A binder at this site has to satisfy two kinds of chemistry at once. The target, the ribosomal subunit interface protein from Candidatus Peregrinibacteria, presents a helix whose nonpolar side chains lie among charged arginines, and beside it a strand bearing polar and aromatic groups. Covering nonpolar surface is generally favorable, but each polar group that loses its water needs a new partner.

The target sequence is: MNIQHFEKGFEYTNRDLLWMARKLGKIATYCKRVKDESSSIRIDTELRRTKKQKDTVKTTITVDLPEETLRAESRKSTVREAVDRCVEKLEPQLKRYKELRTSRKPSRSARAPRQRRPQ

The starting design, a 73-residue minibinder, is: QKFNYSSLAQFEALMELKSKIDWDLYDKVDFDDDSDPENVKKIEELDKKIDEFGRLYRKIKREYEEAQKKLQQ

Folding the sequences together gives this model.
Amino acid sequence: MNIQHFEKGFEYTNRDLLWMARKLGKIATYCKRVKDESSSIRIDTELRRTKKQKDTVKTTITVDLPEETLRAESRKSTVREAVDRCVEKLEPQLKRYKELRTSRKPSRSARAPRQRRPQ
Amino acid sequence: QKFNYSSLAQFEALMELKSKIDWDLYDKVDFDDDSDPENVKKIEELDKKIDEFGRLYRKIKREYEEAQKKLQQ
Repeated sequence: MNIQHFEKGFEYTNRDLLWMARKLGKIATYCKRVKDESSSIRIDTELRRTKKQKDTVKTTITVDLPEETLRAESRKSTVREAVDRCVEKLEPQLKRYKELRTSRKPSRSARAPRQRRPQ
Repeated sequence: QKFNYSSLAQFEALMELKSKIDWDLYDKVDFDDDSDPENVKKIEELDKKIDEFGRLYRKIKREYEEAQKKLQQ
């Protein structure tokens, strides 16, 4: 698994790095293929400064998997909040990827899927 | 062979340091409150472990960047 961080106008503290590691660990629990050598996670974080509004942090997480790329982004007042939101958005995408690629190919009628236990 | 600092071994070393964090204390402490000496002591204890994690991360990143430079020579 490759993990890449890109900062623009923003420098991570050690607390930020640890928090992100905790949250990225959750991504692997949703789909074990994230750990493959061919898979990667890219985190882009950018400080957005304005004169009229408080600064925000934009974070984009891109998960490259075999045959598919998953992406989430969020703008929050802190990088911690932005990463949390991105991981929340990635959870259903990762679970759907795992379901479609492992043992099932649901038809176009999978609008209310049964909850599968993640492994 | 190419060098990749995000290899499984490097990732597991970072996860080992992450596992040594007292996460119950982490979740309870107010990192912004310096008015309570007991809270400050807890923050300092956590920061020692957090700084160890940060040092390893930055070392791995530095080693990766140096390896990339050698591949381009």

All structures here are modeled rather than measured, so read every effect on binding as a prediction.

At the start, binder Ile50 and Phe53 in helix 3 rest against the target helix around Leu18, joined by binder Lys18, Ile21 and Trp23. Binder Asp27 and Asp47 form salt bridges with target Arg22 and Arg15, respectively, while binder Asn4 hydrogen-bonds to Asn2 on the target strand. Each candidate is made from, and compared with, the best design so far, called the working design. Edits always refer to the binder.

The first candidate, N4Y with F53V, looks like a worse binder than the working design in the prediction. In the binder's strand, Tyr4 trades the hydrogen bond to target Asn2 for packing against target Glu37. Binder Phe53 covers target Leu17, Leu18 and Ala21, whereas valine only grazes Leu18. The binder shifts, and its Lys18 and Tyr26 lose contact with target Leu18 and Trp19. Lost nonpolar coverage is a plausible cause, though the two edits cannot be separated.

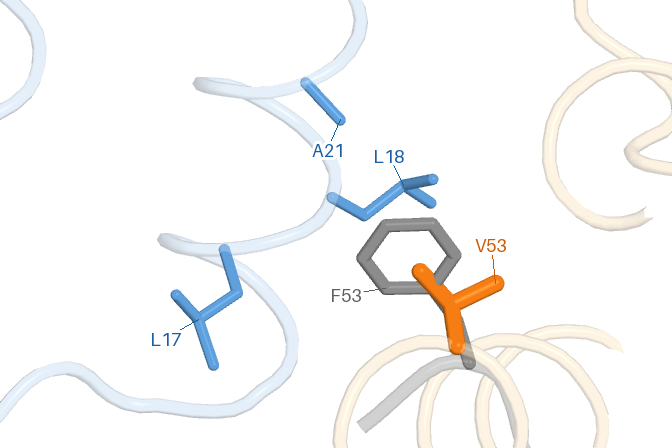
F53V is shown beside target Leu17, Leu18 and Ala21, with the old side chain gray, the new one orange and the target residues blue. Throughout, dashed lines are the polar contacts of just the one model drawn; the text counts only contacts that most of the models share.

Binding-wise, the candidate with S6I and F53L is predicted to be severely impaired. Binder Ser6, in the strand, has no lasting partner, and isoleucine there only brushes target Asn2 and Ile3. Binder Leu53 keeps target Leu17 and Leu18 but loses Ala21, while binder Tyr26 gains target Leu18. These modest changes do not explain so large a drop.

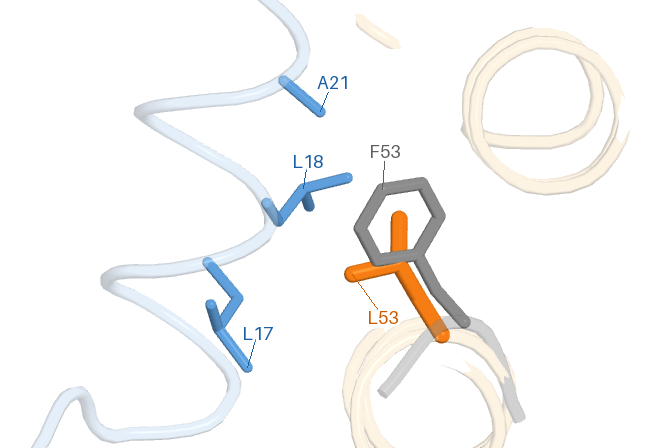
F53L is shown with target Leu17, Leu18 and Ala21.

For I50F, predicted affinity is severely compromised. Binder Ile50 fits against target Asn14, Arg15 and Leu18, but with phenylalanine the binder cannot be placed reliably. The ring may be too bulky for this space, although there are no dependable new contacts to confirm it.

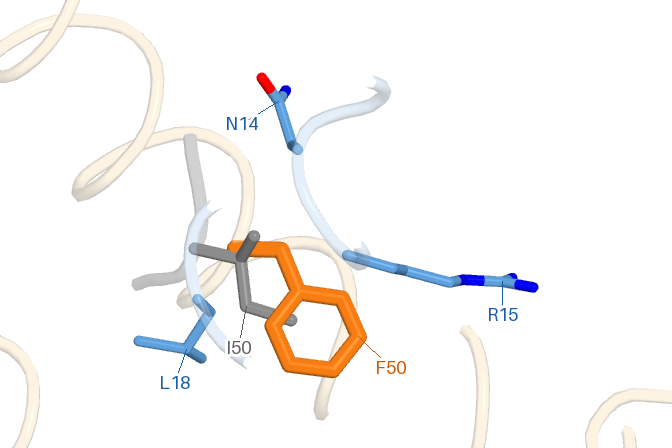
I50F is shown with target Asn14, Arg15 and Leu18.

The candidate with N4S and F31Y looks, as modeled, like a worse binder than the working design. Binder Ser4 gives up the hydrogen bond to target Asn2 and merely skims target Ile3, Gln4 and His5. At binder loop position 31, either ring lies against target Arg15. The visible change is in the strand, but the added tyrosine hydroxyl could also carry a cost.

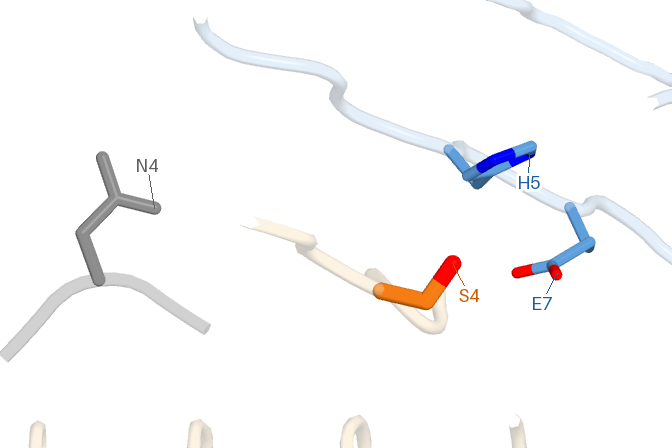
N4S is shown near target His5 and Glu7, with the old binder laid onto the new pose.

Binding of the F53S candidate is computed to be impaired. The small, polar serine loses the ring's hold on target Leu17, Leu18 and Ala21. The binder resettles: its Met15 reaches target Ala21, and its Leu17 and Tyr26 meet target Leu18 as its Lys18 withdraws. This single edit suggests that neighboring residues cannot make up for the nonpolar surface that the ring buries.

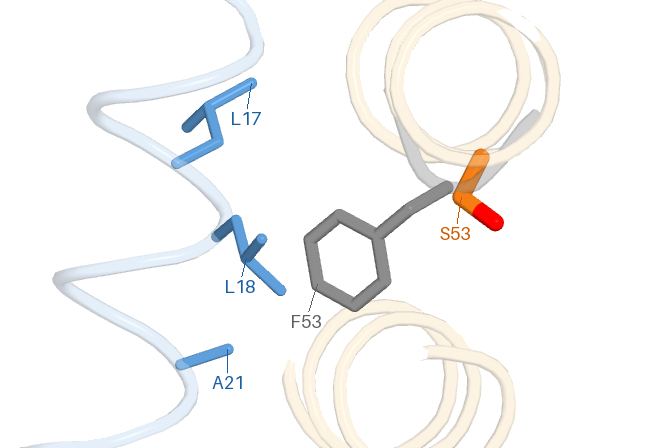
F53S is shown with target Leu17, Leu18 and Ala21.

For I21M, expected affinity is essentially unaltered. Isoleucine and methionine both lean on target Leu18 from a binder loop, so this position appears to accept either nonpolar shape. The starting design remains the working design.

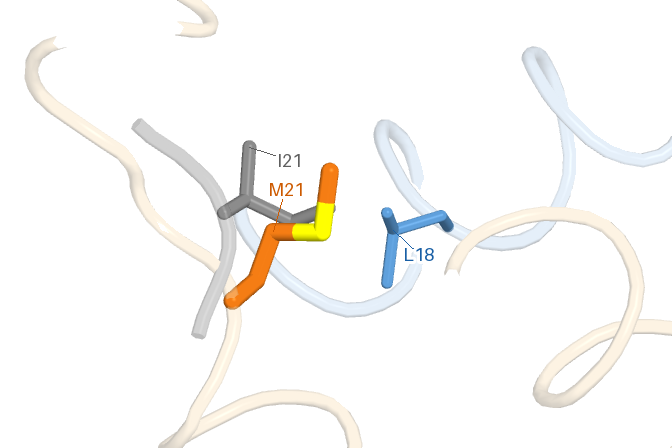
I21M is shown with target Leu18.

The candidate with N4G and K61D is predicted to be a better binder than the working design. Binder Gly4 loses the hydrogen bond to target Asn2 and only grazes target Met1 and Glu37. In helix 3, binder Lys61 brushes target Glu7, while Asp61 has no consistent partner in this model. Elsewhere, binder Leu8 and Glu12 engage target Lys35 by packing and a salt bridge, binder Phe11 reaches target Ala28, and binder Lys18 leaves target Ala21. Glycine's flexibility may let the binder settle differently, but neither edit can be credited alone. Both are carried forward.

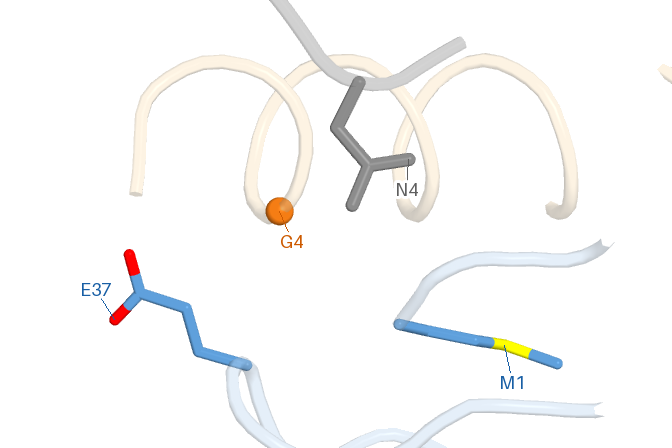
N4G is shown near target Met1 and Glu37, with the old binder laid onto the new pose.

Binding-wise, S6I on its own is predicted to be an improvement. Where serine has no lasting contact, binder Ile6 packs against target His5 and makes a backbone hydrogen bond with target Ile3. Binder Lys2 also pairs with the backbone of target Glu7, and binder Gln1 meets target Phe6 and Lys8, while the recent contacts with target Lys35 and Ala28 disappear. Isoleucine, branched at its beta carbon, favors extended backbones and may help the two strands pair. The same edit fares much worse alongside F53L in the starting design, so its effect probably depends on the surrounding sequence. S6I joins the working design.

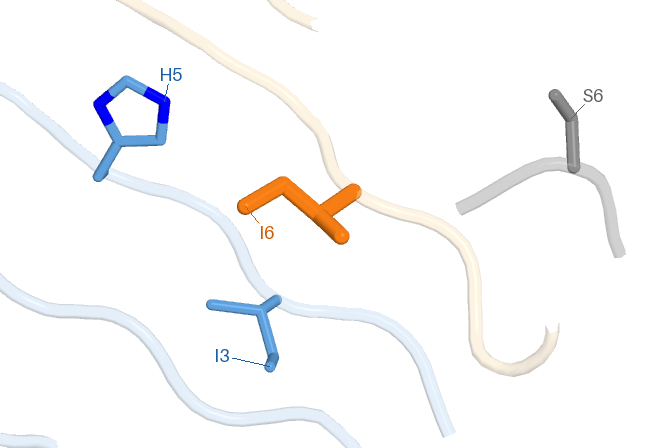
S6I is shown with target Ile3 and His5, with the old binder laid onto the new pose.

For F3T with D47Y, modeled affinity is about the same. In the strand, binder Thr3 keeps target Phe6 but loses Gln4. In helix 3, binder Tyr47 replaces the salt bridge to target Arg15 with packing, which a ring can offer to arginine's flat end. Binder Tyr26, Ile50 and Tyr57 also lose contacts with target Arg80, Leu18 and His5, respectively. The new packing may offset these losses, but neither edit is kept.

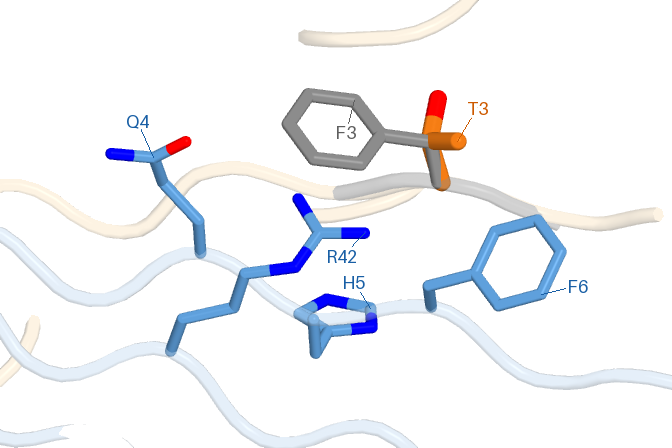
F3T is shown with target Gln4, His5, Phe6 and Arg42.

The candidate with K2P and Y26F looks, by prediction, like neither a better nor a worse binder than the working design. Binder Pro2, which has no backbone amide hydrogen, loses the bond to target Glu7 and lies against target Gln4 and Phe6. In helix 2, binder Phe26 lacks the hydroxyl to bond with target Arg80, but keeps target Trp19 and adds Leu18. Binder Glu12 regains target Lys35 as binder Gln1 leaves target Lys8. Gains and losses seem to cancel.

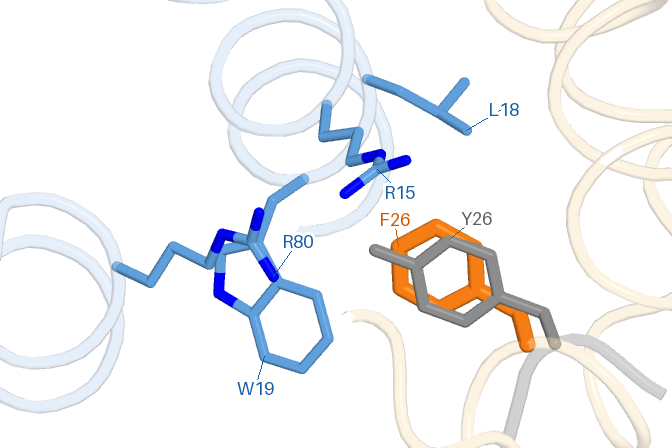
Y26F is shown with target Arg15, Leu18, Trp19 and Arg80.

Binding of the Y57W candidate is computed to be improved. Binder Tyr57, in helix 3, hydrogen-bonds to target His5 and packs against target His5 and Leu17. Tryptophan preserves all of this and extends to target Met20, although binder Ile6 slips off target His5. The larger ring probably buries more nonpolar surface while still offering a hydrogen-bond donor. Y57W is carried forward.

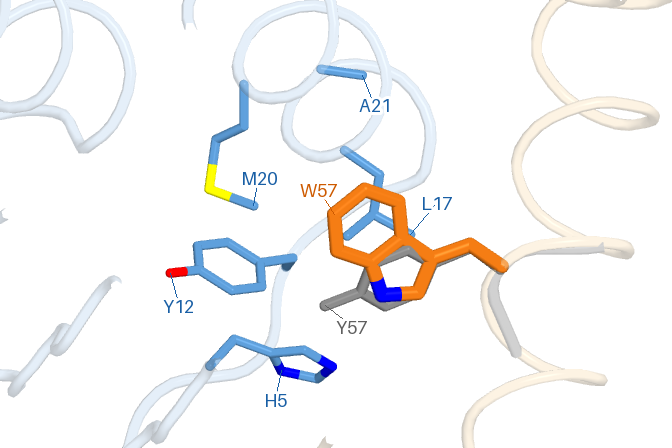
Y57W is shown with target His5, Tyr12, Leu17, Met20 and Ala21.

For Y26E with F53W, predicted affinity is heavily compromised. Binder Glu26 abandons target Trp19 and Arg80, while binder Trp53 touches the same residues as phenylalanine. Binder Phe11 gains target Ala21, but binder Trp23 and Asp27 both release target Arg22, and binder Trp57 loses its hydrogen bond to target His5. Removing one ring, enlarging the other, or both may unseat the helices.

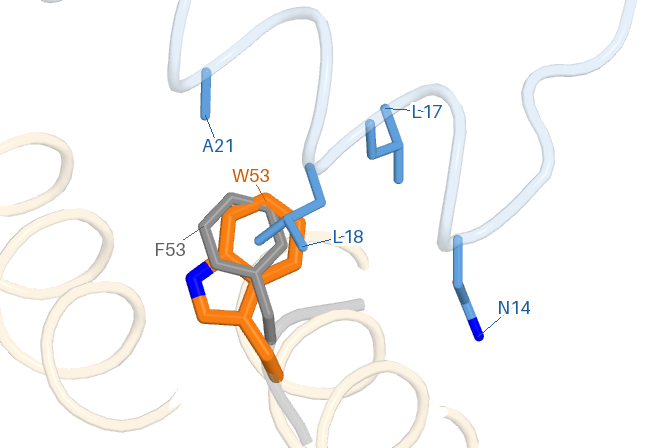
F53W is shown with target Asn14, Leu17, Leu18 and Ala21.

The I50A candidate is modeled as neither a better nor a worse binder than the working design. Alanine retains target Asn14 but no longer reaches target Arg15 or Leu18. Binder Trp23 picks up target Trp19, and binder Tyr26 loses its bond to target Arg80. Position 50 thus seems to tolerate shrinking better than growing, although I50F is tested in a different background.

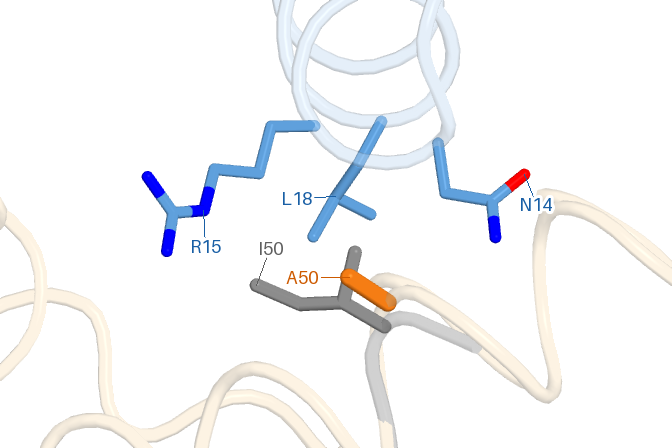
I50A is shown with target Asn14, Arg15 and Leu18.

Binding-wise, the F3E candidate is expected to be unchanged. Binder Glu3 stays against target Phe6 and loses Gln4, while binder Glu12 forms a salt bridge with target Lys35. If this strand holds mainly through its backbone, that would explain why the ring is dispensable.

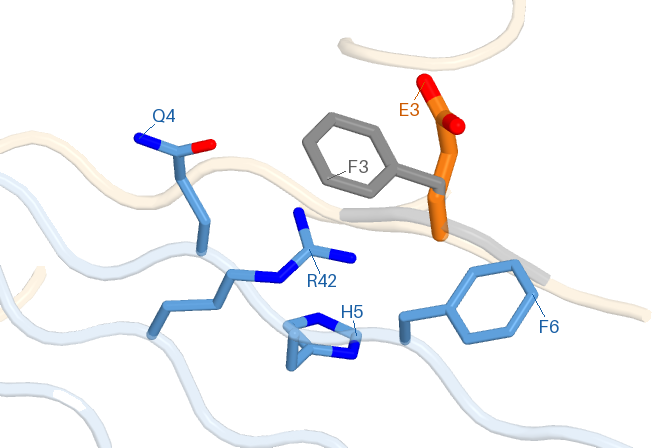
F3E is shown with target Gln4, His5, Phe6 and Arg42.

For Q1M with F53L, computed affinity is essentially unaltered. At the binder's tip, Met1 keeps target Lys8 but loses Phe6. Binder Leu53 again holds target Leu17 and Leu18 without Ala21, but now binder Trp57 reaches that alanine. Binder Tyr26 and Glu12 add contacts with target Leu18 and Lys35. Cover from the tryptophan may be why leucine is tolerated here, in contrast to the earlier F53L candidate.

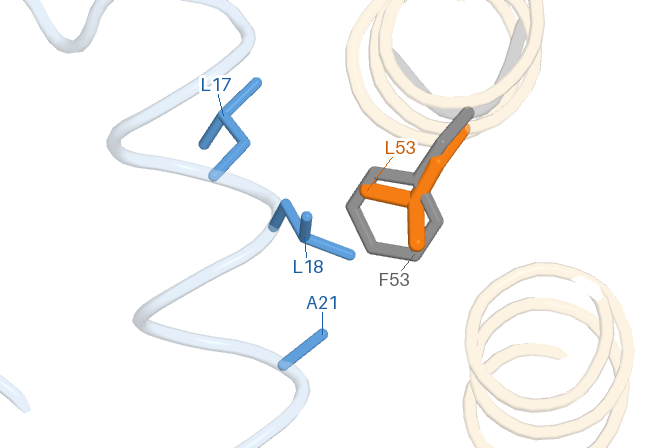
F53L is shown with target Leu17, Leu18 and Ala21.

The candidate with F3E and G54A is predicted to bind about as well as the working design. Binder Glu3 again keeps only target Phe6, which binder Gln1 now leaves. In helix 3, binder Gly54 skims target Asn14 and Leu17, whereas alanine settles against Asn14. The added methyl group apparently fits without clear benefit.

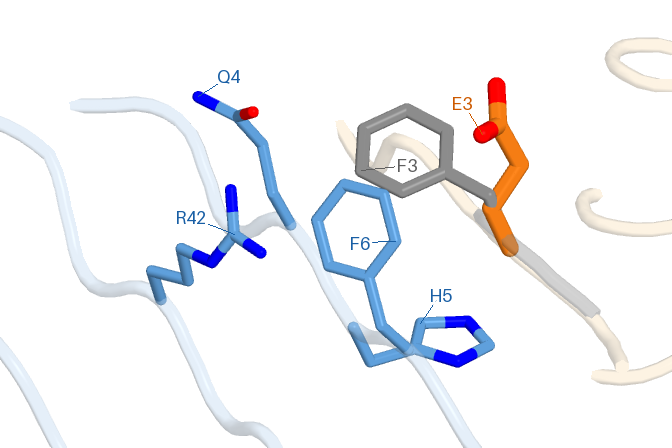
F3E is shown with target Gln4, His5, Phe6 and Arg42.

Modeled binding of the Y5H candidate is about unchanged. In the strand, binder Tyr5 lies against target Asn2 and Gln4, and the smaller histidine keeps only Asn2. Binder Phe11 gains target Gly25. The contact with target Gln4 seems to matter little, and the edit is not kept.

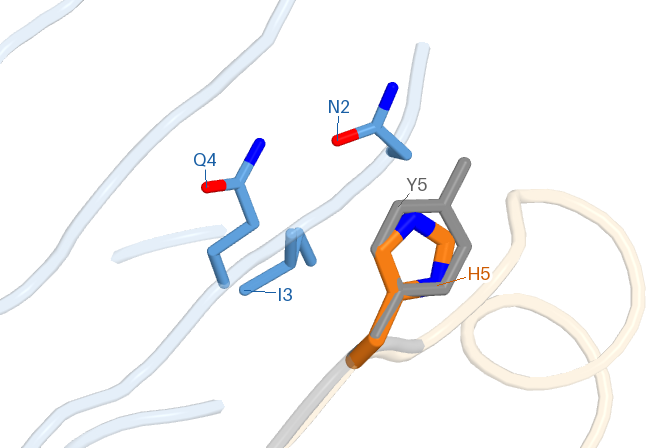
Y5H is shown with target Asn2, Ile3 and Gln4.

The best design of the series carries N4G, S6I, Y57W and K61D. It is predicted to bind far better than the start, and its interface is modeled with confidence.

Its sequence is: QKFGYISLAQFEALMELKSKIDWDLYDKVDFDDDSDPENVKKIEELDKKIDEFGRLWRKIDREYEEAQKKLQQ

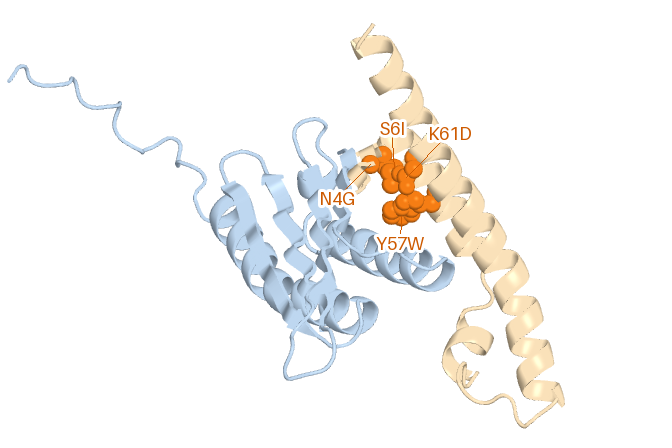
The final complex is shown with the target pale blue, the binder pale orange and the side chains that differ from the start as orange spheres.

Along the target strand, the predictions favor backbone pairing: binder Lys2, Gly4, Ile6 and Leu8 bond to target Glu7, His5, Ile3 and Met1, respectively. A strand-forming isoleucine at position 6 is favored in the presence of Gly4 and Asp61, the latter hydrogen-bonding to target His5 in the final model. Binder positions 1, 2, 3 and 5 accept the substitutions tried.

Along the target helix, the predictions favor a substantial nonpolar side chain at binder position 53, with phenylalanine the most dependable, and a tryptophan at 57 that spans target His5, Leu17 and Met20. Around them, binder Trp23 and Asp27 hold target Arg22, and an aromatic ring at binder position 26 covers target Trp19. The clearest things to avoid are a small polar residue at 53 and a bulky ring at 50. Valine or tryptophan at 53, glutamate at 26, and tyrosine or serine at 4 also deserve caution, though each is disfavored only as part of a pair of edits.